Mutating an antibody against an Actinomycetes glutaredoxin

Target glutaredoxin: MTAAHDTEPVRITVVDAPGCHFCEDAHEALAAMVRAGHRLEVRTIGVGSSEGRALVQRHRAALSPLVLVDGAFFSHGRLPKGKLLQLLESRPSAPAHATTAEA

Starting antibody Fv, numbered sequentially along each chain: VH: EVQLVESGGGLVQPGGSLRLSCAASGFTLSSSYMHWVRQAPGKGLEWVGAILASFGLINYADSVKGRFTISADTSKNTAYLQMNSLRAEDTAVYYCARLDIDGDTIYFAYWGQGTLVTVSS VL: DIQMTQSPSSLSASVGDRVTITCRASQVVDYYLAWYQQKPGKAPKLLIYAADNLHSGVPSRFSGSGSGTDFTLTISSLQPEDFATYYCQQTRRLPFTFGQGTKVEIK

Structure prediction before any mutation:
């Protein structure tokens, strides 16, 4: 069984803050990627929570949102959508038919 | 027009304390990201610490952690660096700088002119 | 902490020369890299942000390149006002560390 391409979703963690434009943009971009067929498991953690503060401190982030991909630092501040898409296209869970070009 | 003006530097003995101010104008400090950077005479730039306003956290370089305290008074649009237990190696020009975020970019375009702290017997 | 190592530490050059300064990060910083110019007694002045974006008002003879861990600042034709010390800085993770600086002197 060569199902590596359909195995586990990519785990995205977003540590966000209230009133954060970049956080809103990140959530919109991630939602759009899910609608386009990307297999993402998105978890949102408020920076006001103990887990959110611990993640910010552990990853030495300076800006909201802090975005992790499979637990590893990906970005802080504005989510670099192109970089994320490139990462998603190179992984086994990349959607087989996400390239319909409808949007 | 964006301006940052540091003040409060001077001569102090080892073990002493000093409080620096960074007065901001042309923008609102409460919605901004202020960082402290220092430069020893003839040496390079060293990041000191910052209030991470969007996270509600304060972070310090290891070299000053436990001795320096960063705070702000939003009613005065001013950030502060309280320096305690000063050492000779803390001798430097201290700058405050605003972290700017424009799109997906992070940089420091606005700096004060600096205030000199000399720690000497 | 992410260490930033600049090369060379200093250089002598003539007006009109092409100058190249390199910056290496001890860990991947992607494009979270800025370049600053500093003259004696003055605050640093931003030149380049996000590795290769020219800050507003900076002459086009300045350019930046690189990503990941290896970065370059280039001055295509050195002018008299470009004799200064140059610093790279990573902004991927705190502390936002600077390189040791590169002093560009007149020959």
């Amino acid at each position: 069984m060569t199902a590596a391409h359909d195995t586990e979703p990519v785990r995205i963690t977003v540590v966000d803050a209230p009133g954060c434009h970049f956080c809103e943009d990140a959530h919109e971009a991630l939602a759009a990627m899910v609608r386009a067929g990307h297999r993402l498991e998105v978890r949102t953690i408020g920076v006001g929570s103990s887990e959110g503060r611990a993640l910010v401190q552990r990853h030495r982030a300076a800006l909201s949102p802090l975005v992790l991909v499979d637990g590893a630092f990906f970005s802080h501040g504005r989510l670099p959508k192109g970089k994320l898409l490139q990462l998603l296209e190179s992984r086994p869970s990349a959607p087989a038919h996400a390239t319909t070009a409808e949007a | 027009e964006v301006q940052l003006v540091e003040s409060g530097g001077g001569l102090v003995q080892p073990g002493g304390s000093l409080r620096l101010s960074c007065a901001a104008s042309g923008f609102t400090l409460s919605s901004s990201y202020m960082h402290w950077v220092r430069q020893a005479p003839g040496k390079g730039l060293e990041w000191v610490g910052a209030i991470l306003a969007s996270f509600g956290l304060i972070n310090y370089a290891d070299s000053v952690k436990g001795r320096f305290t960063i705070s702000a008074d939003t009613s005065k649009n001013t950030a502060y660096l309280q320096m305690n237990s000063l050492r000779a190696e803390d001798t430097a020009v201290y700058y405050c700088a605003r972290l700017d975020i424009d799109g997906d970019t992070i940089y420091f375009a606005y700096w004060g002119q600096g205030t000199l702290v000399t720690v000497s017997s | 902490d992410i260490q930033m190592t600049q090369s060379p530490s200093s250089l002598s050059a003539s007006v009109g020369d092409r100058v190249t300064i390199t910056c290496r990060a001890s860990q991947v910083v992607d494009y979270y890299l800025a370049w600053y110019q500093q003259k004696p007694g003055k605050a640093p002045k931003l030149l380049i942000y996000a590795a290769d974006n020219l800050h507003s008002g900076v002459p086009s003879r300045f350019s930046g390149s690189g990503s990941g861990t290896d970065f370059t600042l280039t001055i295509s034709s050195l002018q008299p006002e470009d004799f200064a010390t140059y610093y790279c800085q990573q902004t991927r993770r705190l502390p936002f560390t600077f390189g040791q600086g590169t002093k560009v002197e007149i020959k």

Every structure and binding effect here is a computed best guess, not a measurement.

1. Changing heavy serine 54 to asparagine, heavy phenylalanine 55 to tyrosine and heavy leucine 99 to isoleucine left predicted affinity about the same. Heavy Tyr55 added hydrogen bonds to the target's backbone at Leu63 and Leu66, but heavy Ile99 only grazed target Leu63, and light Thr91 and Arg92 lost their bonds to target His76. Gains and losses may have cancelled. The starting antibody remained the working design.

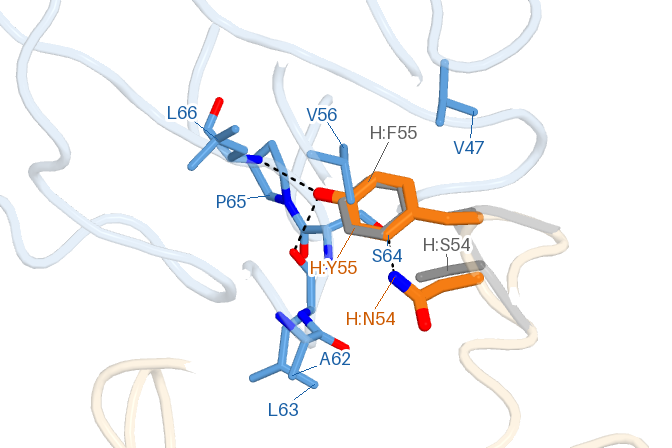
Heavy phenylalanine 55 to tyrosine and serine 54 to asparagine near target Val47, Val56, Leu63 and Ser64, with old side chains gray, new ones orange and target residues blue. The close-ups each come from a single predicted structure, whose polar contacts are dashed; the text counts only contacts that most of the models share.

2. Computationally, the mutant carrying heavy isoleucine 101 to valine bound better than the working design, and replaced it. Both side chains, in the third heavy loop, rested against target Phe22 and Leu63. Valine is just as branched and one carbon smaller, so it may have fitted more comfortably, though the contacts showed no difference.

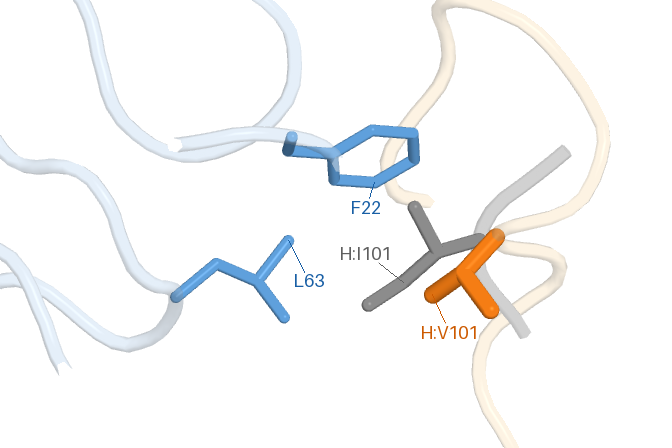
Heavy isoleucine 101 to valine beside target Phe22 and Leu63.

3. With heavy aspartate 104 to glutamate and light arginine 92 to tyrosine, the working design was predicted to remain by far the better binder. Heavy Asp104 had lain against target Arg78, while light Arg92 had touched target Phe73 and hydrogen-bonded through its backbone to His76. The mutant could not be placed reliably, leaving the cause unclear.

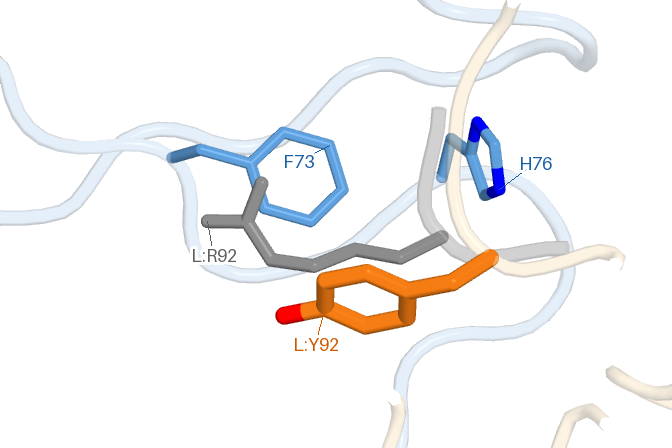
Light arginine 92 to tyrosine beside target Phe73 and His76.

4. The light leucine 94 to asparagine mutation sharply reduced predicted affinity. Asparagine kept the backbone pairing with target Arg60 and even added a hydrogen bond there. However, it gave up leucine's contact with target Ala62, and heavy Ile106 came away from target His76. Nonpolar cover for the alanine's methyl group seemed to matter more than another polar bond.

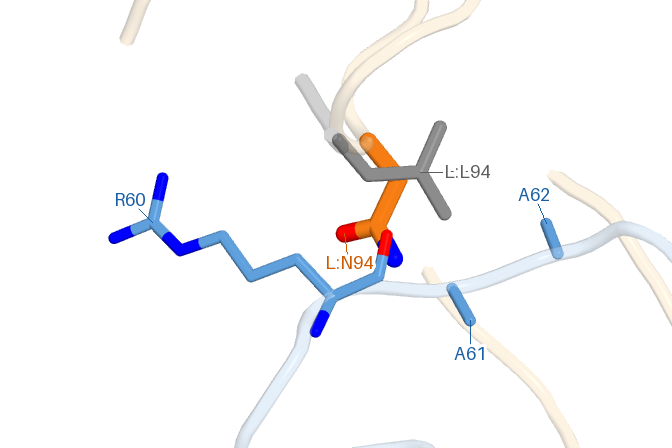
Light leucine 94 to asparagine beside target Arg60, Ala61 and Ala62.

5. The interface with heavy aspartate 102 to glutamate and light arginine 93 to histidine was predicted to be worse than the working design's. Neither acid at heavy 102 had a lasting contact. Light His93 removed a positive charge sitting close to target Arg60, but lacked arginine's hydrogen bond to the target's Arg58 backbone. Contacts with target Phe22 and His76 also fell away, so any relief from repulsion apparently did not cover the losses.

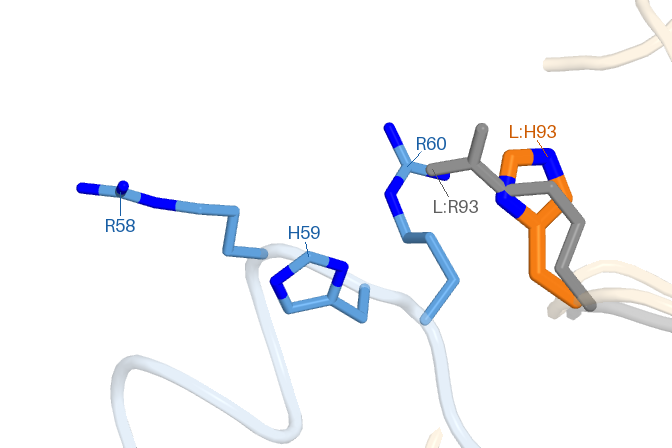
Light arginine 93 to histidine beside target Arg58, His59 and Arg60.

6. Incorporating heavy leucine 99 to glutamine and light arginine 93 to lysine greatly lowered predicted affinity, and no dependable binding position emerged. Glutamine put a polar amide where leucine had met the target's hydrophobic Leu63. Lysine kept the charge but lacked the guanidinium group that probably reached the target's Arg58 backbone. Either could have been responsible.

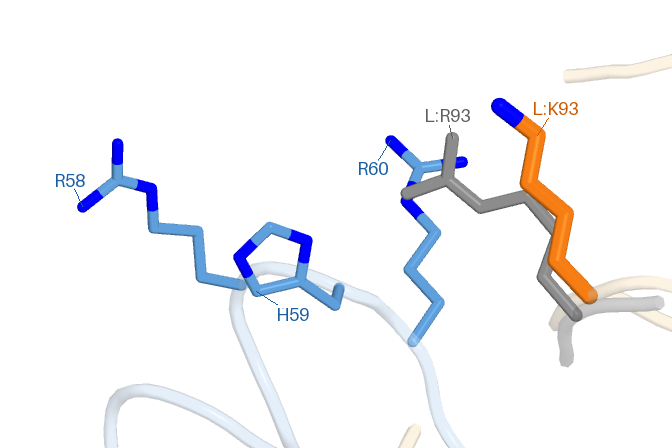
Light arginine 93 to lysine beside target Arg58, His59 and Arg60.

7. Changing heavy leucine 52 to methionine and light tyrosine 31 to lysine weakened predicted affinity severely. Heavy Leu52 had sat against target Ala62, and light Tyr31 had brushed target Pro80 and Lys83. A new lysine might have repelled Lys83, and flexible methionine might have fitted less snugly, but the modelled complex was too uncertain to tell.

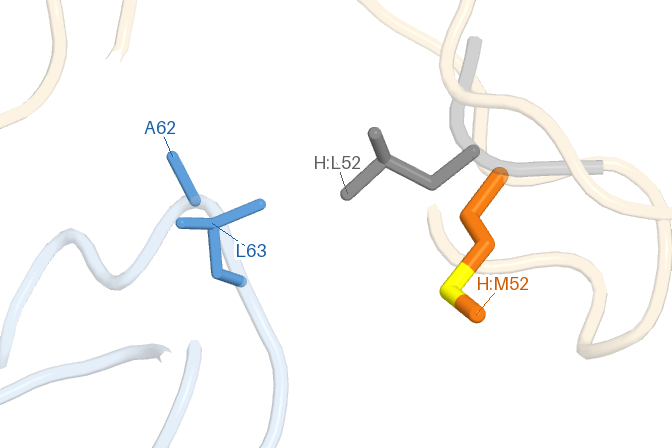
Heavy leucine 52 to methionine beside target Ala62 and Leu63.

8. Computationally, the mutant carrying heavy valine 101 to glutamate and light arginine 92 to lysine bound less well than the working design. Light Lys92 preserved arginine's contacts with target Phe73 and His76. Heavy Glu101 left target Phe22 and Leu63 and only skimmed His21. A charge on that greasy patch was the likelier problem, although it was not tested alone.

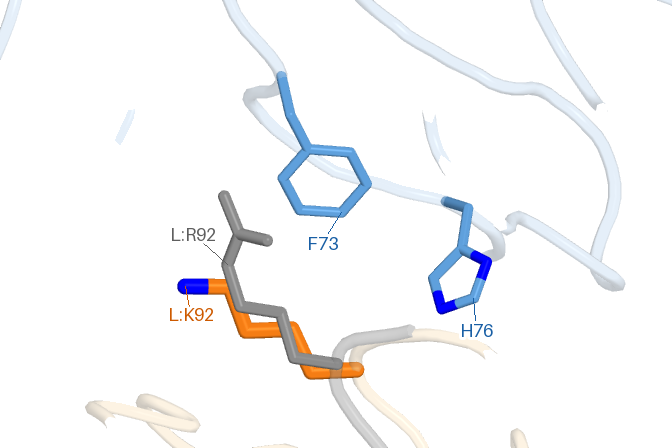
Light arginine 92 to lysine beside target Phe73 and His76.

9. With heavy glycine 56 to serine, heavy valine 101 to isoleucine and light arginine 92 to threonine, the working design was predicted to stay far ahead. No trustworthy complex formed. Isoleucine had been tolerated at heavy 101 in the starting antibody, so suspicion fell more on the other two. Serine might have strained the loop at heavy 56, which had only grazed target Arg53, and threonine might have been too short to reach target Phe73.

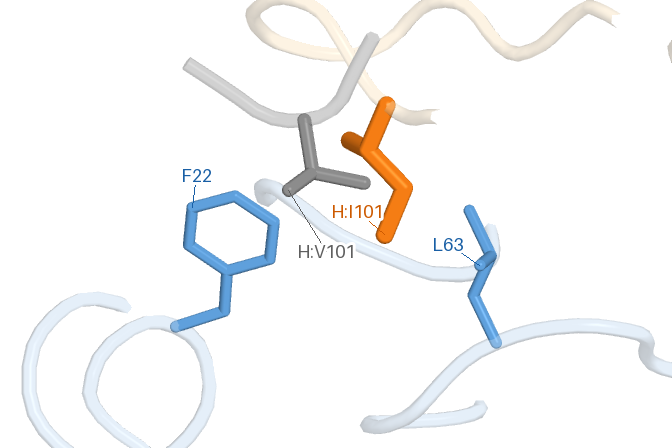
Heavy valine 101 to isoleucine beside target Phe22 and Leu63.

10. The light tyrosine 32 to leucine and light arginine 92 to leucine mutations cut predicted affinity steeply, leaving the antibody's placement uncertain. Both original residues had touched the target strand running from Phe73 to His76. Leucine offers neither a flat ring nor arginine's reach, so hydrophobicity alone was perhaps insufficient there.

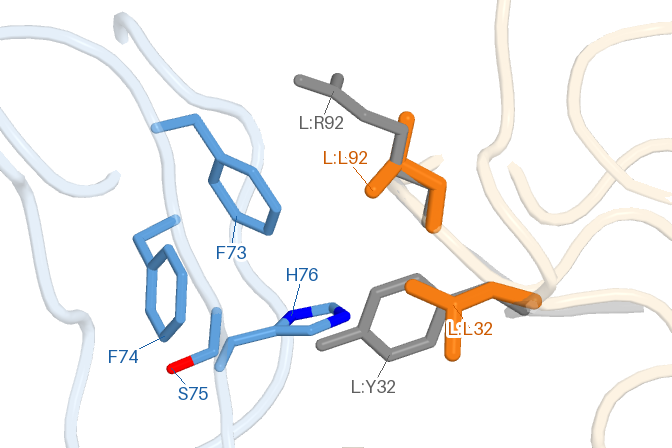
Light tyrosine 32 and arginine 92, each to leucine, with the mutant laid onto the earlier design's pose beside target Phe73 to His76.

11. The interface with heavy leucine 57 to tyrosine and light tyrosine 31 to aspartate was predicted to be better, and this mutant became the working design. Heavy Tyr57 kept leucine's contact with target Val56 and extended to Gln57. Light Asp31 had no stable partner, though its charge plausibly suited nearby target Lys83. Either mutation may have helped, despite heavy Val101 losing target Phe22 and light Phe96 losing target His76.

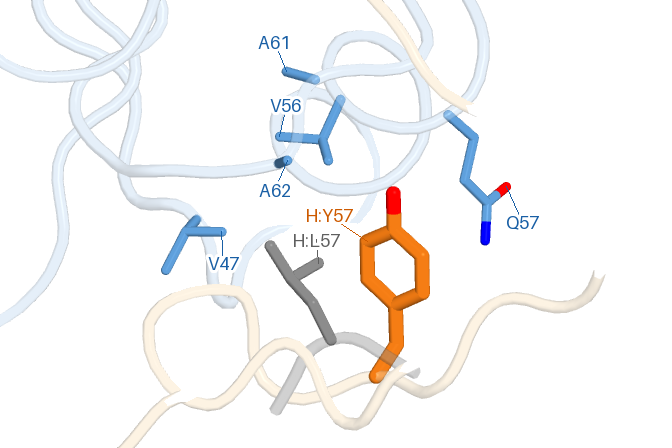
Heavy leucine 57 to tyrosine among target Val47, Val56, Gln57, Ala61 and Ala62.

12. Incorporating light aspartate 30 to isoleucine and light tyrosine 32 to glutamate drastically reduced predicted affinity, with no convincing binding position. Light Asp30 had been only loosely touching target Lys83, whereas light Tyr32 had leaned on target His76 and hydrogen-bonded to its backbone. Losing that ring seemed the likelier cause, though again it had not changed alone.

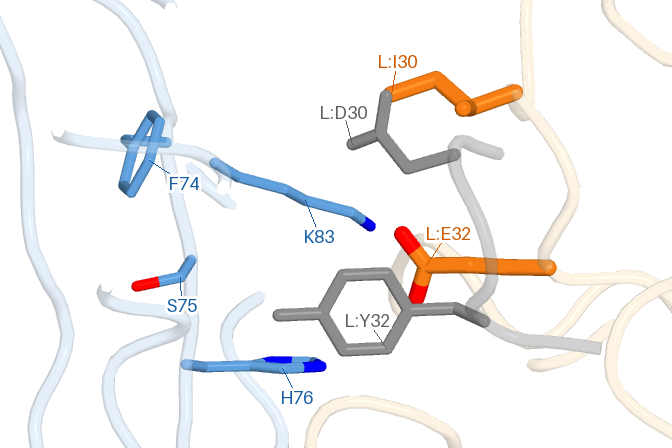
Light tyrosine 32 to glutamate and aspartate 30 to isoleucine near target Phe74, Ser75, His76 and Lys83.

13. Changing heavy tyrosine 33 to leucine, heavy serine 54 to asparagine and light leucine 94 to glutamine greatly weakened predicted affinity. The antibody shifted on the target. Heavy Leu33 lost tyrosine's hold on target Leu63, heavy Asn54 found no lasting partner, and light Gln94 lost both target Ala62 and the hydrogen bonds to target Arg60. This echoed mutant 4, where an amide at light 94 had also abandoned Ala62.

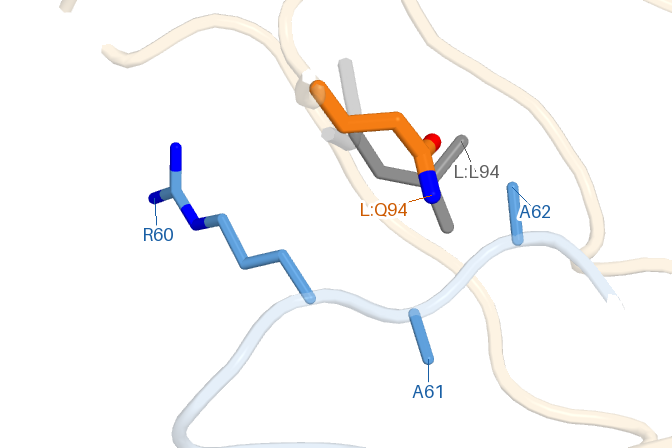
Light leucine 94 to glutamine beside target Arg60, Ala61 and Ala62.

14. Computationally, the mutant carrying heavy aspartate 102 to leucine, heavy threonine 105 to glycine and heavy isoleucine 106 to proline bound better, and became the working design. Heavy Leu102 made no stable contact, heavy Gly105 just grazed the target, and heavy Pro106 kept isoleucine's contacts with target Leu63 and His76. The gains lay elsewhere in the loop: heavy Val101 settled onto target Phe22 and Leu63, and the heavy Gly103 backbone bonded to target Arg78. Flexible glycine beside rigid proline may have favored a better loop shape, but no single mutation could be credited.

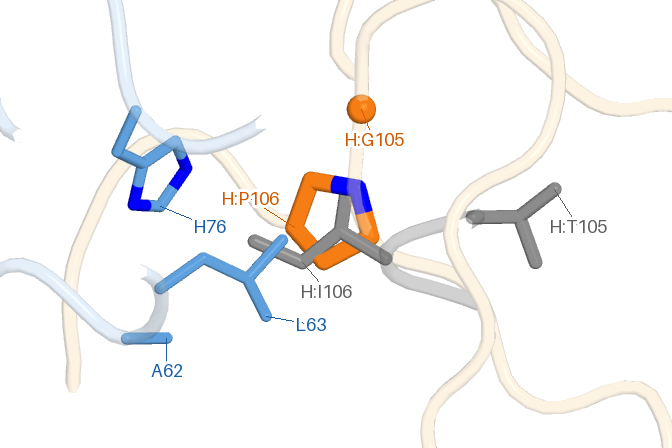
Heavy isoleucine 106 to proline and threonine 105 to glycine near target Ala62, Leu63 and His76.

15. With heavy glycine 105 to histidine and light aspartate 31 to valine, the working design was predicted to remain much the stronger binder. Neither new residue held onto the target. Light Asp31 had by now formed a salt bridge with target Lys83, which passed to light Asp30 in the mutant. Heavy Gly103 and Asp104 lost their backbone bonds to target Arg78, and heavy Pro106 left target His76, suggesting that bulky histidine disturbed the loop.

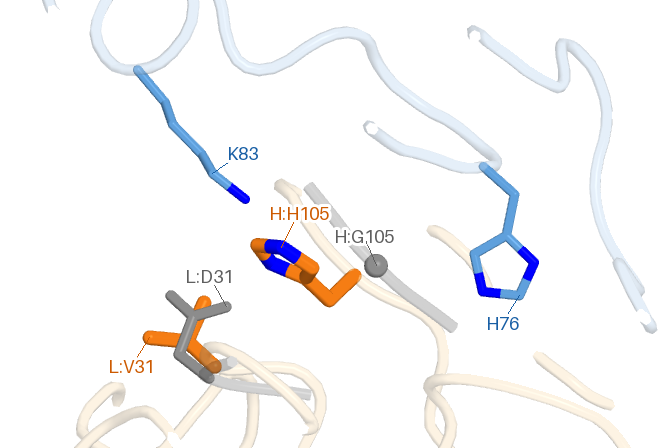
Heavy glycine 105 to histidine and light aspartate 31 to valine near target His76 and Lys83.

16. The heavy phenylalanine 55 to tyrosine and heavy valine 101 to alanine mutations reduced predicted affinity. Heavy Tyr55 kept target Val47 but lost Ala17 and Ser64. Heavy Ala101 reached target Phe22 but not Leu63, while heavy Leu99 also left Leu63 and heavy Asp104 loosened from target Arg78. Since the same tyrosine had appeared in the neutral mutant 1, alanine may simply have been too small, though the two effects were not separated.

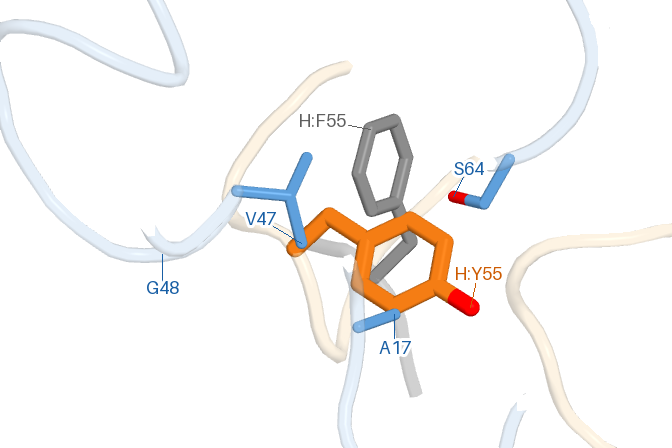
Heavy phenylalanine 55 to tyrosine, with the old binder laid onto the new pose beside target Ala17, Val47, Gly48 and Ser64.

Mutant 14 was the best overall, predicted to bind far better than the starting antibody and with a confidently modelled interface. It carried heavy Tyr57, Val101, Leu102, Gly105 and Pro106, plus light Asp31.

Final design: VH: EVQLVESGGGLVQPGGSLRLSCAASGFTLSSSYMHWVRQAPGKGLEWVGAILASFGYINYADSVKGRFTISADTSKNTAYLQMNSLRAEDTAVYYCARLDVLGDGPYFAYWGQGTLVTVSS VL: DIQMTQSPSSLSASVGDRVTITCRASQVVDDYLAWYQQKPGKAPKLLIYAADNLHSGVPSRFSGSGSGTDFTLTISSLQPEDFATYYCQQTRRLPFTFGQGTKVEIK

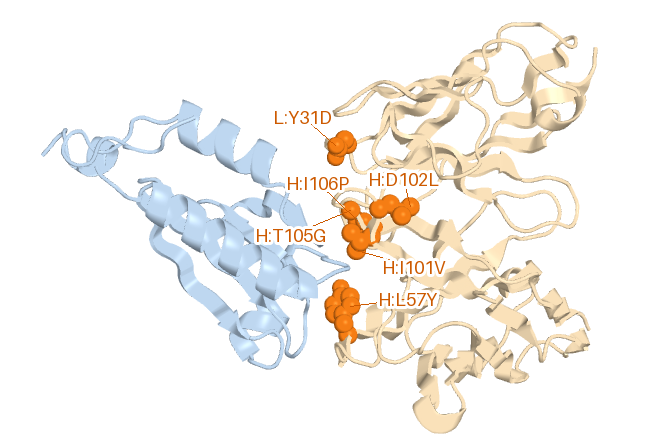
The final complex, with the target pale blue, the antibody pale orange and side chains that differ from the start as orange spheres.

The predictions favored hydrophobic cover for the target's Leu63, supplied by heavy Tyr33, Leu99, Val101 and Pro106, and for its Ala62, supplied by light Leu94 and Phe96. Valine did best at heavy 101, and leucine at light 94. Aromatic rings at heavy 55 and 57 suited the target's Val47 and Val56. The target's Phe73 and His76 appeared to want a ring at light 32 and a long side chain at light 92, with light Arg93 reaching the target's Arg58 backbone.

The target's basic residues met acids in the best model: Arg78 paired with heavy Asp104, Lys83 with light Asp31, and Arg60 with light Asp1. Heavy Gly105 and Pro106 seemed to help present the loop's backbone to Arg78. The predictions argued most directly against a polar amide at light 94. On the weaker evidence of combined mutations, they also disfavored polar residues at heavy 99 or 101, bulk at heavy 105, a positive charge at light 31, and removing the tyrosines at heavy 33 and light 32.